A leucine near the end of a helix stands out at this site, where several side chains of the starting nanobody (VHH) converge on it. It belongs to the target, a LuxR-family regulatory protein from Sphingomonadaceae, possibly represented here by a single domain.

Target sequence: MDDPSHDPINQLTPRELETLRAIALGLSAKEVAKLLNIAPRTVERHIDHIRLKTRTRNRSHMVAFAIANGLV

Starting nanobody: QVQLQESGGGLVQAGGSLRLSCAASGSTSSIIFTGWYRQAPGKEREQVAGIWYDGYALYADSVKGRFTISRDNDTVYLQMNSLKPEDTAVYYCAAHTIDRSGGRKLETYWGQGTQVTVSS

Computed backbone of the complex, before any changes:
Amino acid sequence: MDDPSHDPINQLTPRELETLRAIALGLSAKEVAKLLNIAPRTVERHIDHIRLKTRTRNRSHMVAFAIANGLV
Amino acid sequence: QVQLQESGGGLVQAGGSLRLSCAASGSTSSIIFTGWYRQAPGKEREQVAGIWYDGYALYADSVKGRFTISRDNDTVYLQMNSLKPEDTAVYYCAAHTIDRSGGRKLETYWGQGTQVTVSS
């Protein structure tokens, strides 16, 4: 069950969460696409959605968010 | 510098089960993600399941509820239940590594493949 009032990480879809996890491990979008067997454009859409949902501005902010939430 | 050995393929009747194994050797501590893939003749290879270094698993929609991926030390398993003729394919495992001591580059190592044939 999501807790939308308190924790934006629970608003991420499974694919968005997997994408964020891979980004936080330092993978490029191209590497994420290869690892998850999806198109690079799909990875970019996931990244855009992650940023909107988590209110993160850039890759460094996304990584900090992932660490703060225990993903890596 | 990771070697993978797949096993467990074979011929099975529809509705049956098989368990595939992917035993990794070499620099296995660098593995962050291991996936199972399949390719039927004339079709593109597709990812059917994957497992992260911490045990988090993912599945293609076509196999959810029927296949289970798991890991025990350096061996990753794919339990395949309720098999259908459309599951017939060569199944490959692949391990993805990051070697932090040599730069942070993703490397991918493939097994040789194991045939799964599901008869109707």

That residue, target Leu35, forms a nonpolar patch with target Ala22, Leu25 and Leu27, bordered by the target's charged Glu18, Arg21, Glu31 and Lys34. Residues not marked as the target's belong to the binder, and numbering is sequential along each chain rather than by an antibody scheme. All structures, and all judgments of stronger, weaker or unchanged binding, are computed rather than measured.

## Design 1: positions 96 and 100

If the binder takes on p.His96Trp/p.Arg100Val, its engagement with the target is predicted to stay about the same. In CDR3, Trp96 keeps the histidine's contact with target Leu35 and also reaches target Lys34, while position 100 makes no lasting contact either way. Tyr56 picks up target Leu17, but the extra contacts bring no clear benefit, so the starting nanobody remains the working design.

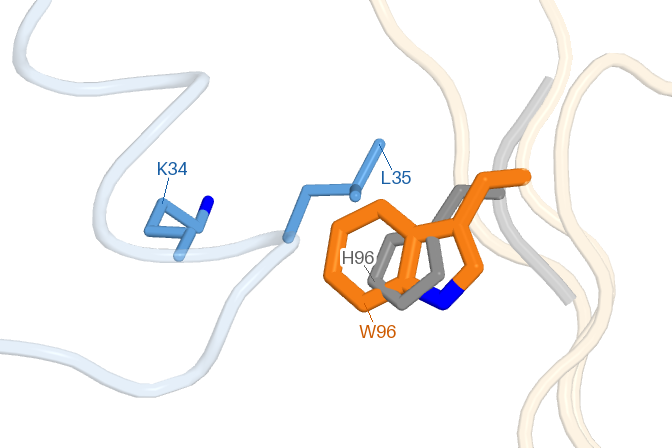
The p.His96Trp mutation beside target Lys34 and Leu35, with the old side chain gray, the new one orange and target residues blue. In every panel, a dashed line is a polar contact in that particular model; the text counts only contacts that most of the models share.

## Design 2: positions 53 and 106

According to the structural model, p.Tyr53Leu/p.Leu106Val decreases binding. Before the change, Tyr53 in CDR2 rests on target Leu25, and Leu106 in CDR3 lies against target Leu27 and Glu31, with a backbone hydrogen bond to the latter. Smaller side chains may fall short of these partners, but the variant cannot be placed reliably.

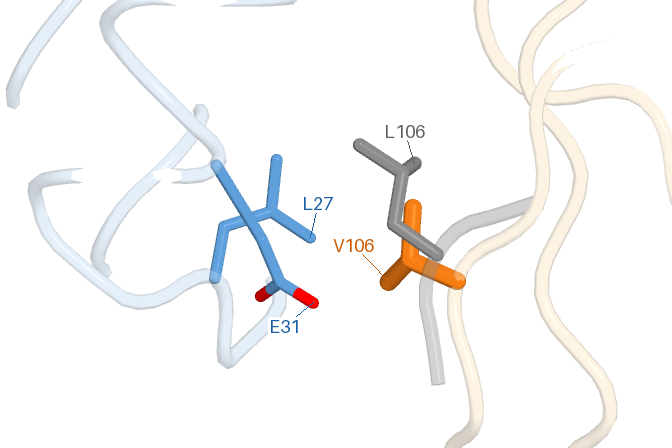
The p.Leu106Val mutation overlaid on the earlier pose, with target Leu27 and Glu31.

## Design 3: positions 58 and 106

The binder carrying p.Leu58Gln/p.Leu106Ile is predicted to underperform the working design. Leu58 in CDR2 normally touches target Glu18, and the variant has no dependable pose. Either added polarity at 58 or altered branching at 106 could be responsible.

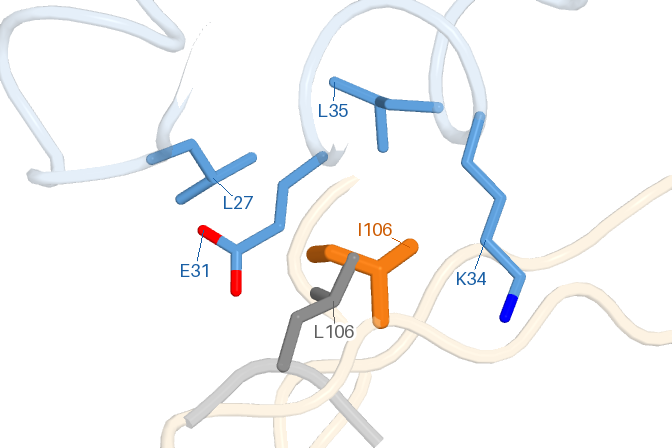
The p.Leu106Ile mutation with target Leu27, Glu31, Lys34 and Leu35.

## Design 4: position 33

Our calculations indicate that p.Phe33Leu favors complex formation. This CDR1 side chain contacts target Leu35 both before and after. Trp52 in CDR2 gives up target Leu25 but gains packing and a hydrogen bond with target Glu18, and Tyr56 meets target Leu17. The smaller leucine perhaps lets CDR2 settle differently. This becomes the working design.

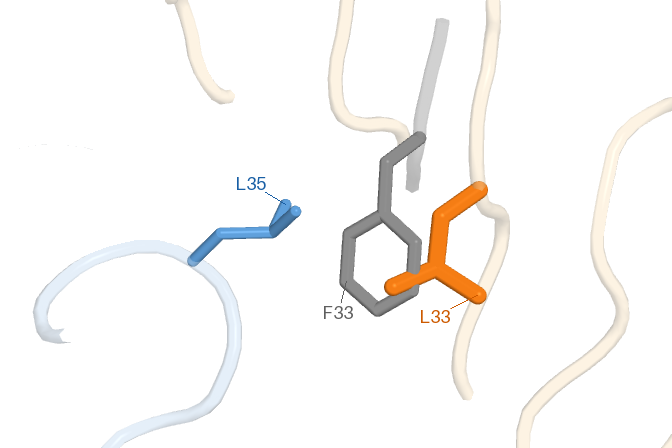
The p.Phe33Leu mutation beside target Leu35.

## Design 5: positions 56 and 58

In this binder, p.Tyr56Arg/p.Leu58Phe boosts predicted binding. In CDR2, Arg56 loses the tyrosine's contact with target Leu17 and stays against target Arg21 despite their like charges. Phe58 keeps target Glu18 but drops target Pro14.

In the framework, Tyr37 gains target Asn37, while Gln47 touches target Leu36 and hydrogen-bonds to the backbone of target Leu35. These gains may outweigh the repulsion and the loss of a hydrogen bond from Tyr53 to the backbone of target Leu71. Neither mutation can be credited alone, and both are carried forward.

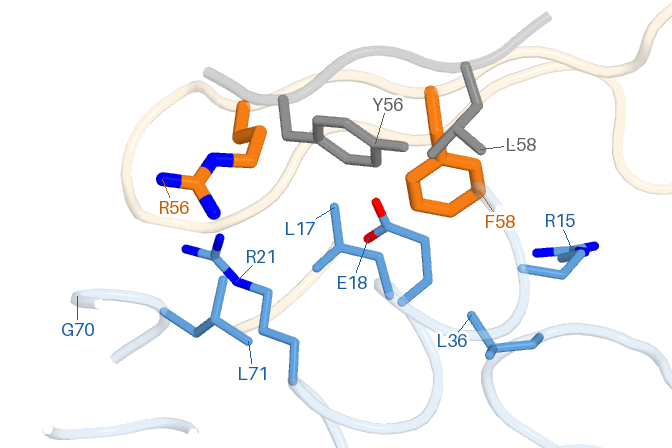
The p.Tyr56Arg/p.Leu58Phe pair among target residues including Arg15, Leu17, Glu18 and Arg21.

## Design 6: position 106

If the binder takes on p.Leu106Asn, its engagement is expected to be severely impaired. Leu106 by now spans target Leu27, Glu31, Lys34 and Leu35, whereas asparagine touches and hydrogen-bonds to target Glu31 alone. Tyr37 adds a hydrogen bond to the backbone of target Leu35, yet these polar contacts apparently cannot replace the leucine's nonpolar coverage.

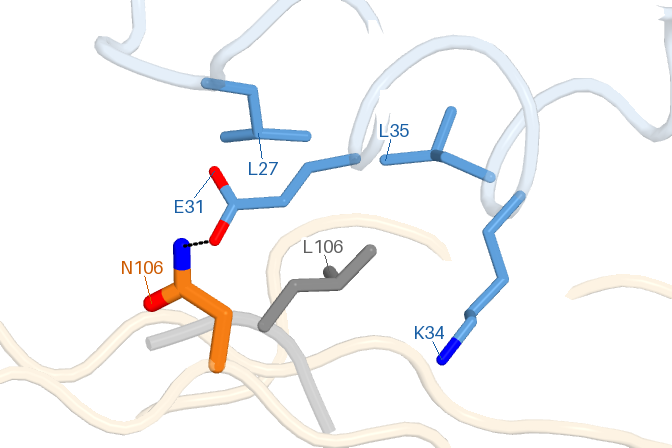
The p.Leu106Asn mutation with target Leu27, Glu31, Lys34 and Leu35.

## Design 7: positions 30 and 102

According to the model, p.Ser30Asn/p.Gly102Arg leaves binding essentially unaffected. Neither position, in CDR1 and CDR3 respectively, holds a stable contact with the target before or after. The working design stays as it is.

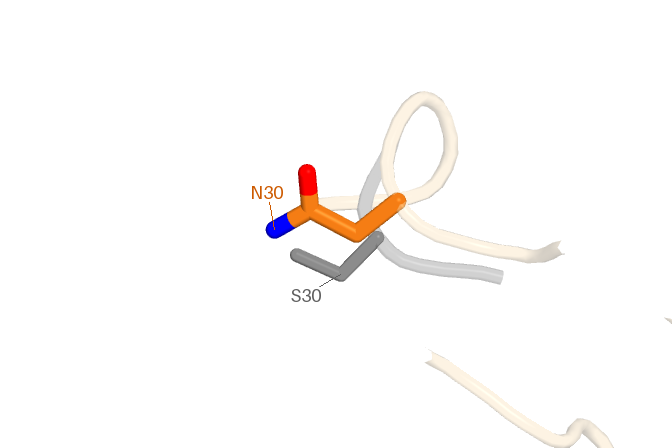
The p.Ser30Asn mutation, with no target residue near enough to draw.

## Design 8: positions 32 and 53

With p.Ile32Tyr/p.Tyr53Arg, the binder falls far below the working design in predicted binding. Ile32 in CDR1 and Tyr53 both normally lean on target Leu25. Extra bulk and a charge plausibly suit that leucine poorly, though there is no trustworthy pose to inspect.

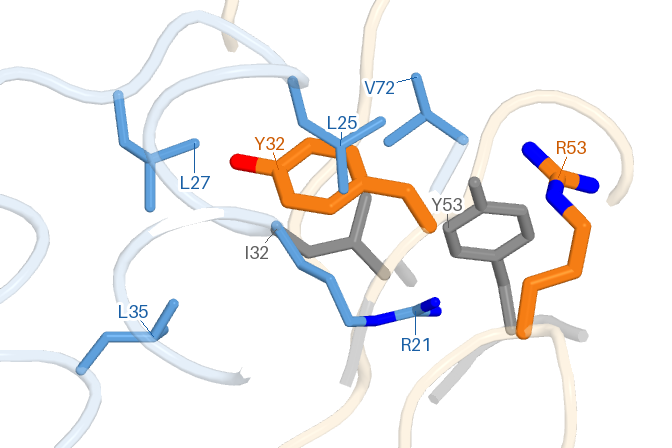
The p.Ile32Tyr/p.Tyr53Arg pair with target residues including Arg21, Leu25 and Leu27.

## Design 9: positions 33 and 104

The calculations indicate that p.Leu33Pro/p.Arg104Leu strongly disfavors complex formation. Proline may distort the backbone where Leu33 meets target Leu35, and leucine cannot make the side-chain hydrogen bond that Arg104 in CDR3 donates to the backbone of target Leu25. The variant's placement is uncertain, and the two effects cannot be separated.

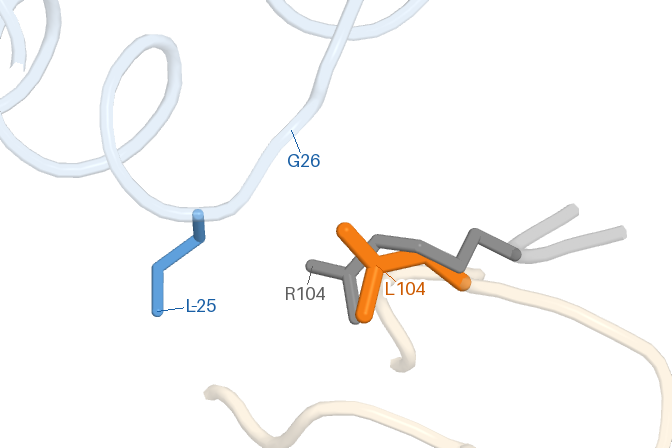
The p.Arg104Leu mutation beside target Leu25 and Gly26.

## Design 10: positions 52 and 104

Here p.Trp52Phe/p.Arg104Gly sharply reduces modelled binding. In the working design, Trp52 covers target Glu18, Arg21, Ala22, Leu25 and Leu35 and hydrogen-bonds to the glutamate. Phenylalanine is smaller and lacks the indole NH, while glycine removes the donor side chain at 104. No reliable complex emerges, and either loss could matter.

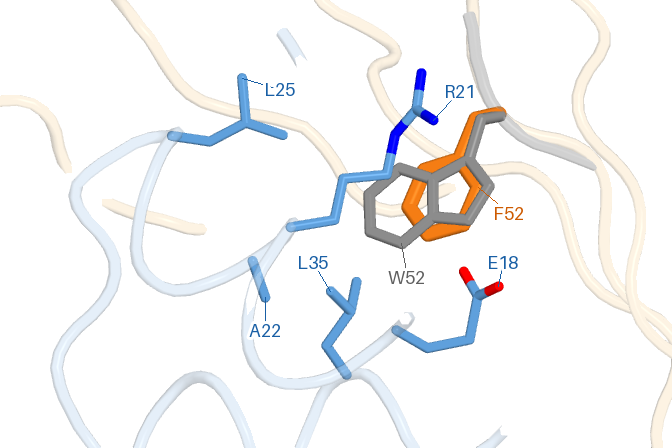
The p.Trp52Phe mutation overlaid on the earlier pose, with target Glu18, Arg21, Ala22, Leu25 and Leu35.

## Design 11: positions 52 and 53

If the binder takes on p.Trp52Tyr/p.Tyr53Ile, its engagement is predicted to be much weaker. Tyrosine can donate a hydrogen bond, but probably not with the indole's geometry and breadth, and Ile53 may fit target Leu25 less well. Without a settled pose, both explanations remain inferences.

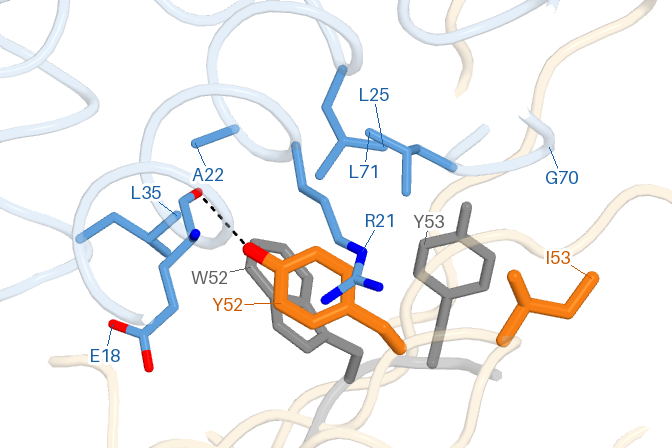
The p.Trp52Tyr/p.Tyr53Ile pair with target residues including Glu18, Arg21, Leu25 and Leu35.

## Design 12: position 57

According to the model, p.Ala57Pro leaves binding about where it is. This CDR2 position has no persistent target contact as either residue, and the working design is unchanged.

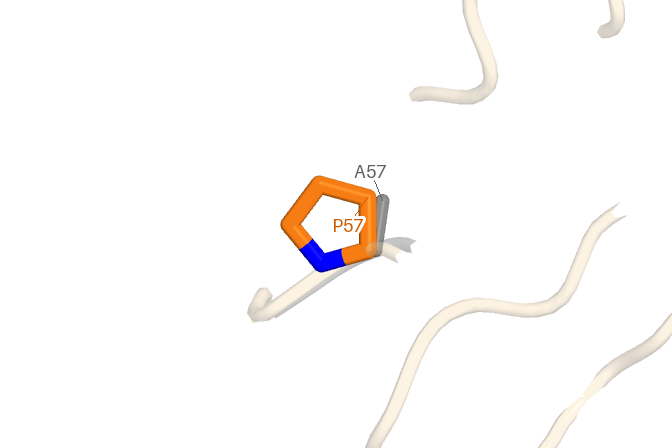
The p.Ala57Pro mutation, with no target residue close enough to show.

## Design 13: positions 58 and 98

The binder carrying p.Phe58Gln/p.Ile98Val is predicted to trail the working design by a wide margin. Gln58 still meets target Glu18, but Val98 in CDR3 only grazes target Leu27, which isoleucine packs against. Gln47 also loses target Leu36, and Trp52 loses target Ala22, suggesting that the smaller pair loosens the wider interface.

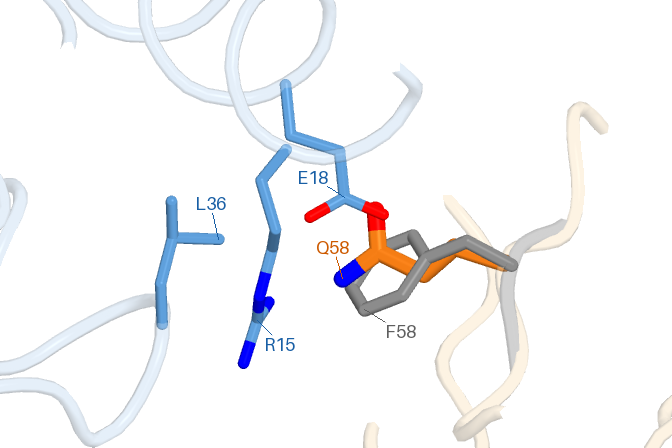
The p.Phe58Gln mutation with target Arg15, Glu18 and Leu36.

## Design 14: positions 58 and 106

Our calculations indicate that p.Phe58Tyr/p.Leu106Gln weighs heavily against complex formation. The variant cannot be positioned with confidence. A polar amide facing target Leu27 and Leu35 recalls design 6, making Gln106 a likely cause, although the added hydroxyl at 58 may contribute.

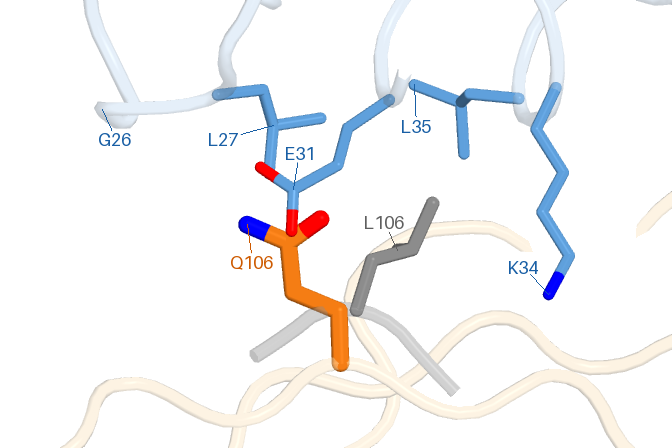
The p.Leu106Gln mutation overlaid on the earlier pose, with target residues including Leu27, Glu31 and Leu35.

## Design 15: positions 57 and 102

In this binder, p.Ala57Pro/p.Gly102Arg improves predicted binding. Neither residue steadily touches the target, and the only contact change is that Arg56 stops packing against target Arg21. Both mutations appear earlier in neutral designs, and the contacts do not clearly explain their joint benefit. The pair joins the working design.

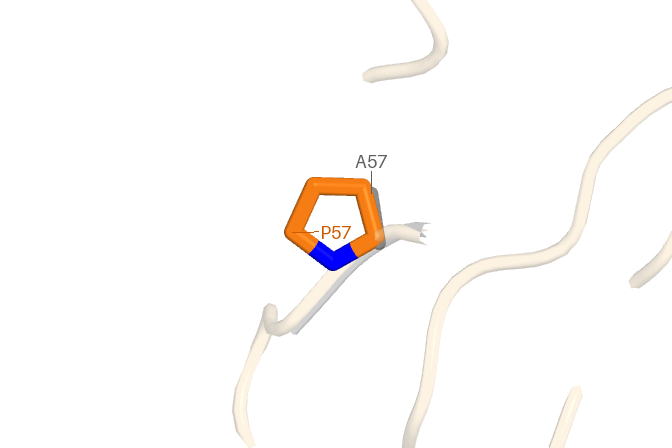
The p.Ala57Pro mutation, with no target residue within drawing range.

## Design 16: positions 32 and 33

If the binder takes on p.Ile32Thr/p.Leu33Glu, its engagement is expected to suffer greatly. The original CDR1 side chains cover target Leu25 and Leu35. Burying a hydroxyl and a carboxylate against leucines would probably be costly, though no dependable pose confirms this.

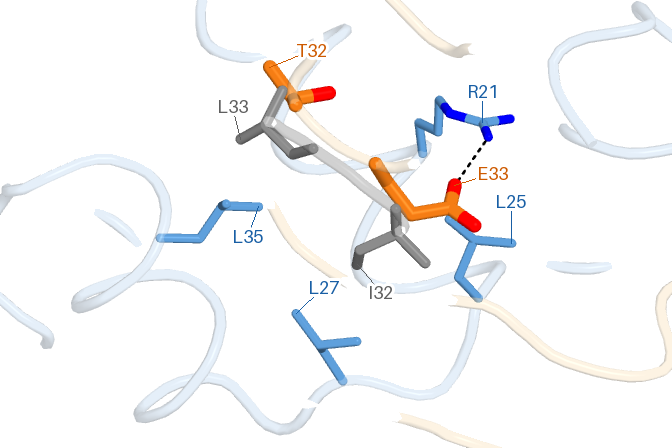
The p.Ile32Thr/p.Leu33Glu pair with target Arg21, Leu25, Leu27 and Leu35.

## What the target wants

The best overall is design 15, which carries p.Phe33Leu/p.Tyr56Arg/p.Ala57Pro/p.Leu58Phe/p.Gly102Arg. It is predicted to bind far better than the start, with moderate confidence in its interface.

Final sequence: QVQLQESGGGLVQAGGSLRLSCAASGSTSSIILTGWYRQAPGKEREQVAGIWYDGRPFYADSVKGRFTISRDNDTVYLQMNSLKPEDTAVYYCAAHTIDRSRGRKLETYWGQGTQVTVSS

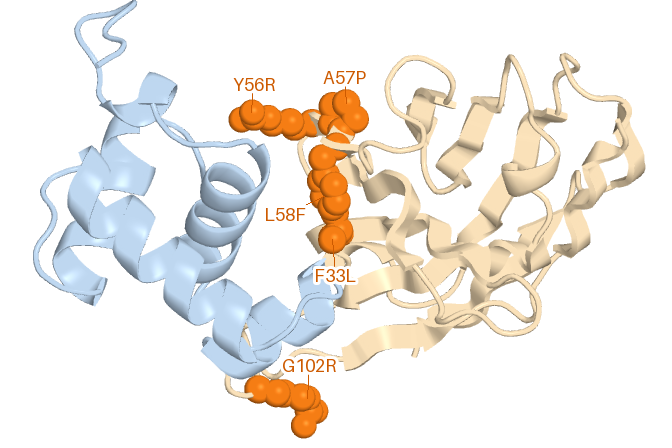
The whole final complex, with the target pale blue, the binder pale orange and side chains that differ from the start as orange spheres.

The predictions favor closely fitted nonpolar coverage of target Leu25, Leu27 and Leu35. The cleanest evidence is for leucine over phenylalanine at 33 and leucine over asparagine at 106. Paired mutations support, less directly, keeping Ile32, Tyr53 and Ile98 on that patch, Phe58 against target Glu18, and Trp52, whose indole both covers the patch and hydrogen-bonds to that glutamate. Framework Tyr37, Arg45 and Gln47 line the edge around target Leu35 to Asn37, while Pro57 and Arg102 help together for unclear reasons.

The predictions argue against polar or charged side chains facing the target's leucines and, more tentatively, against smaller rings at 52, proline at 33, valine at 98 and beta-branched residues at 106.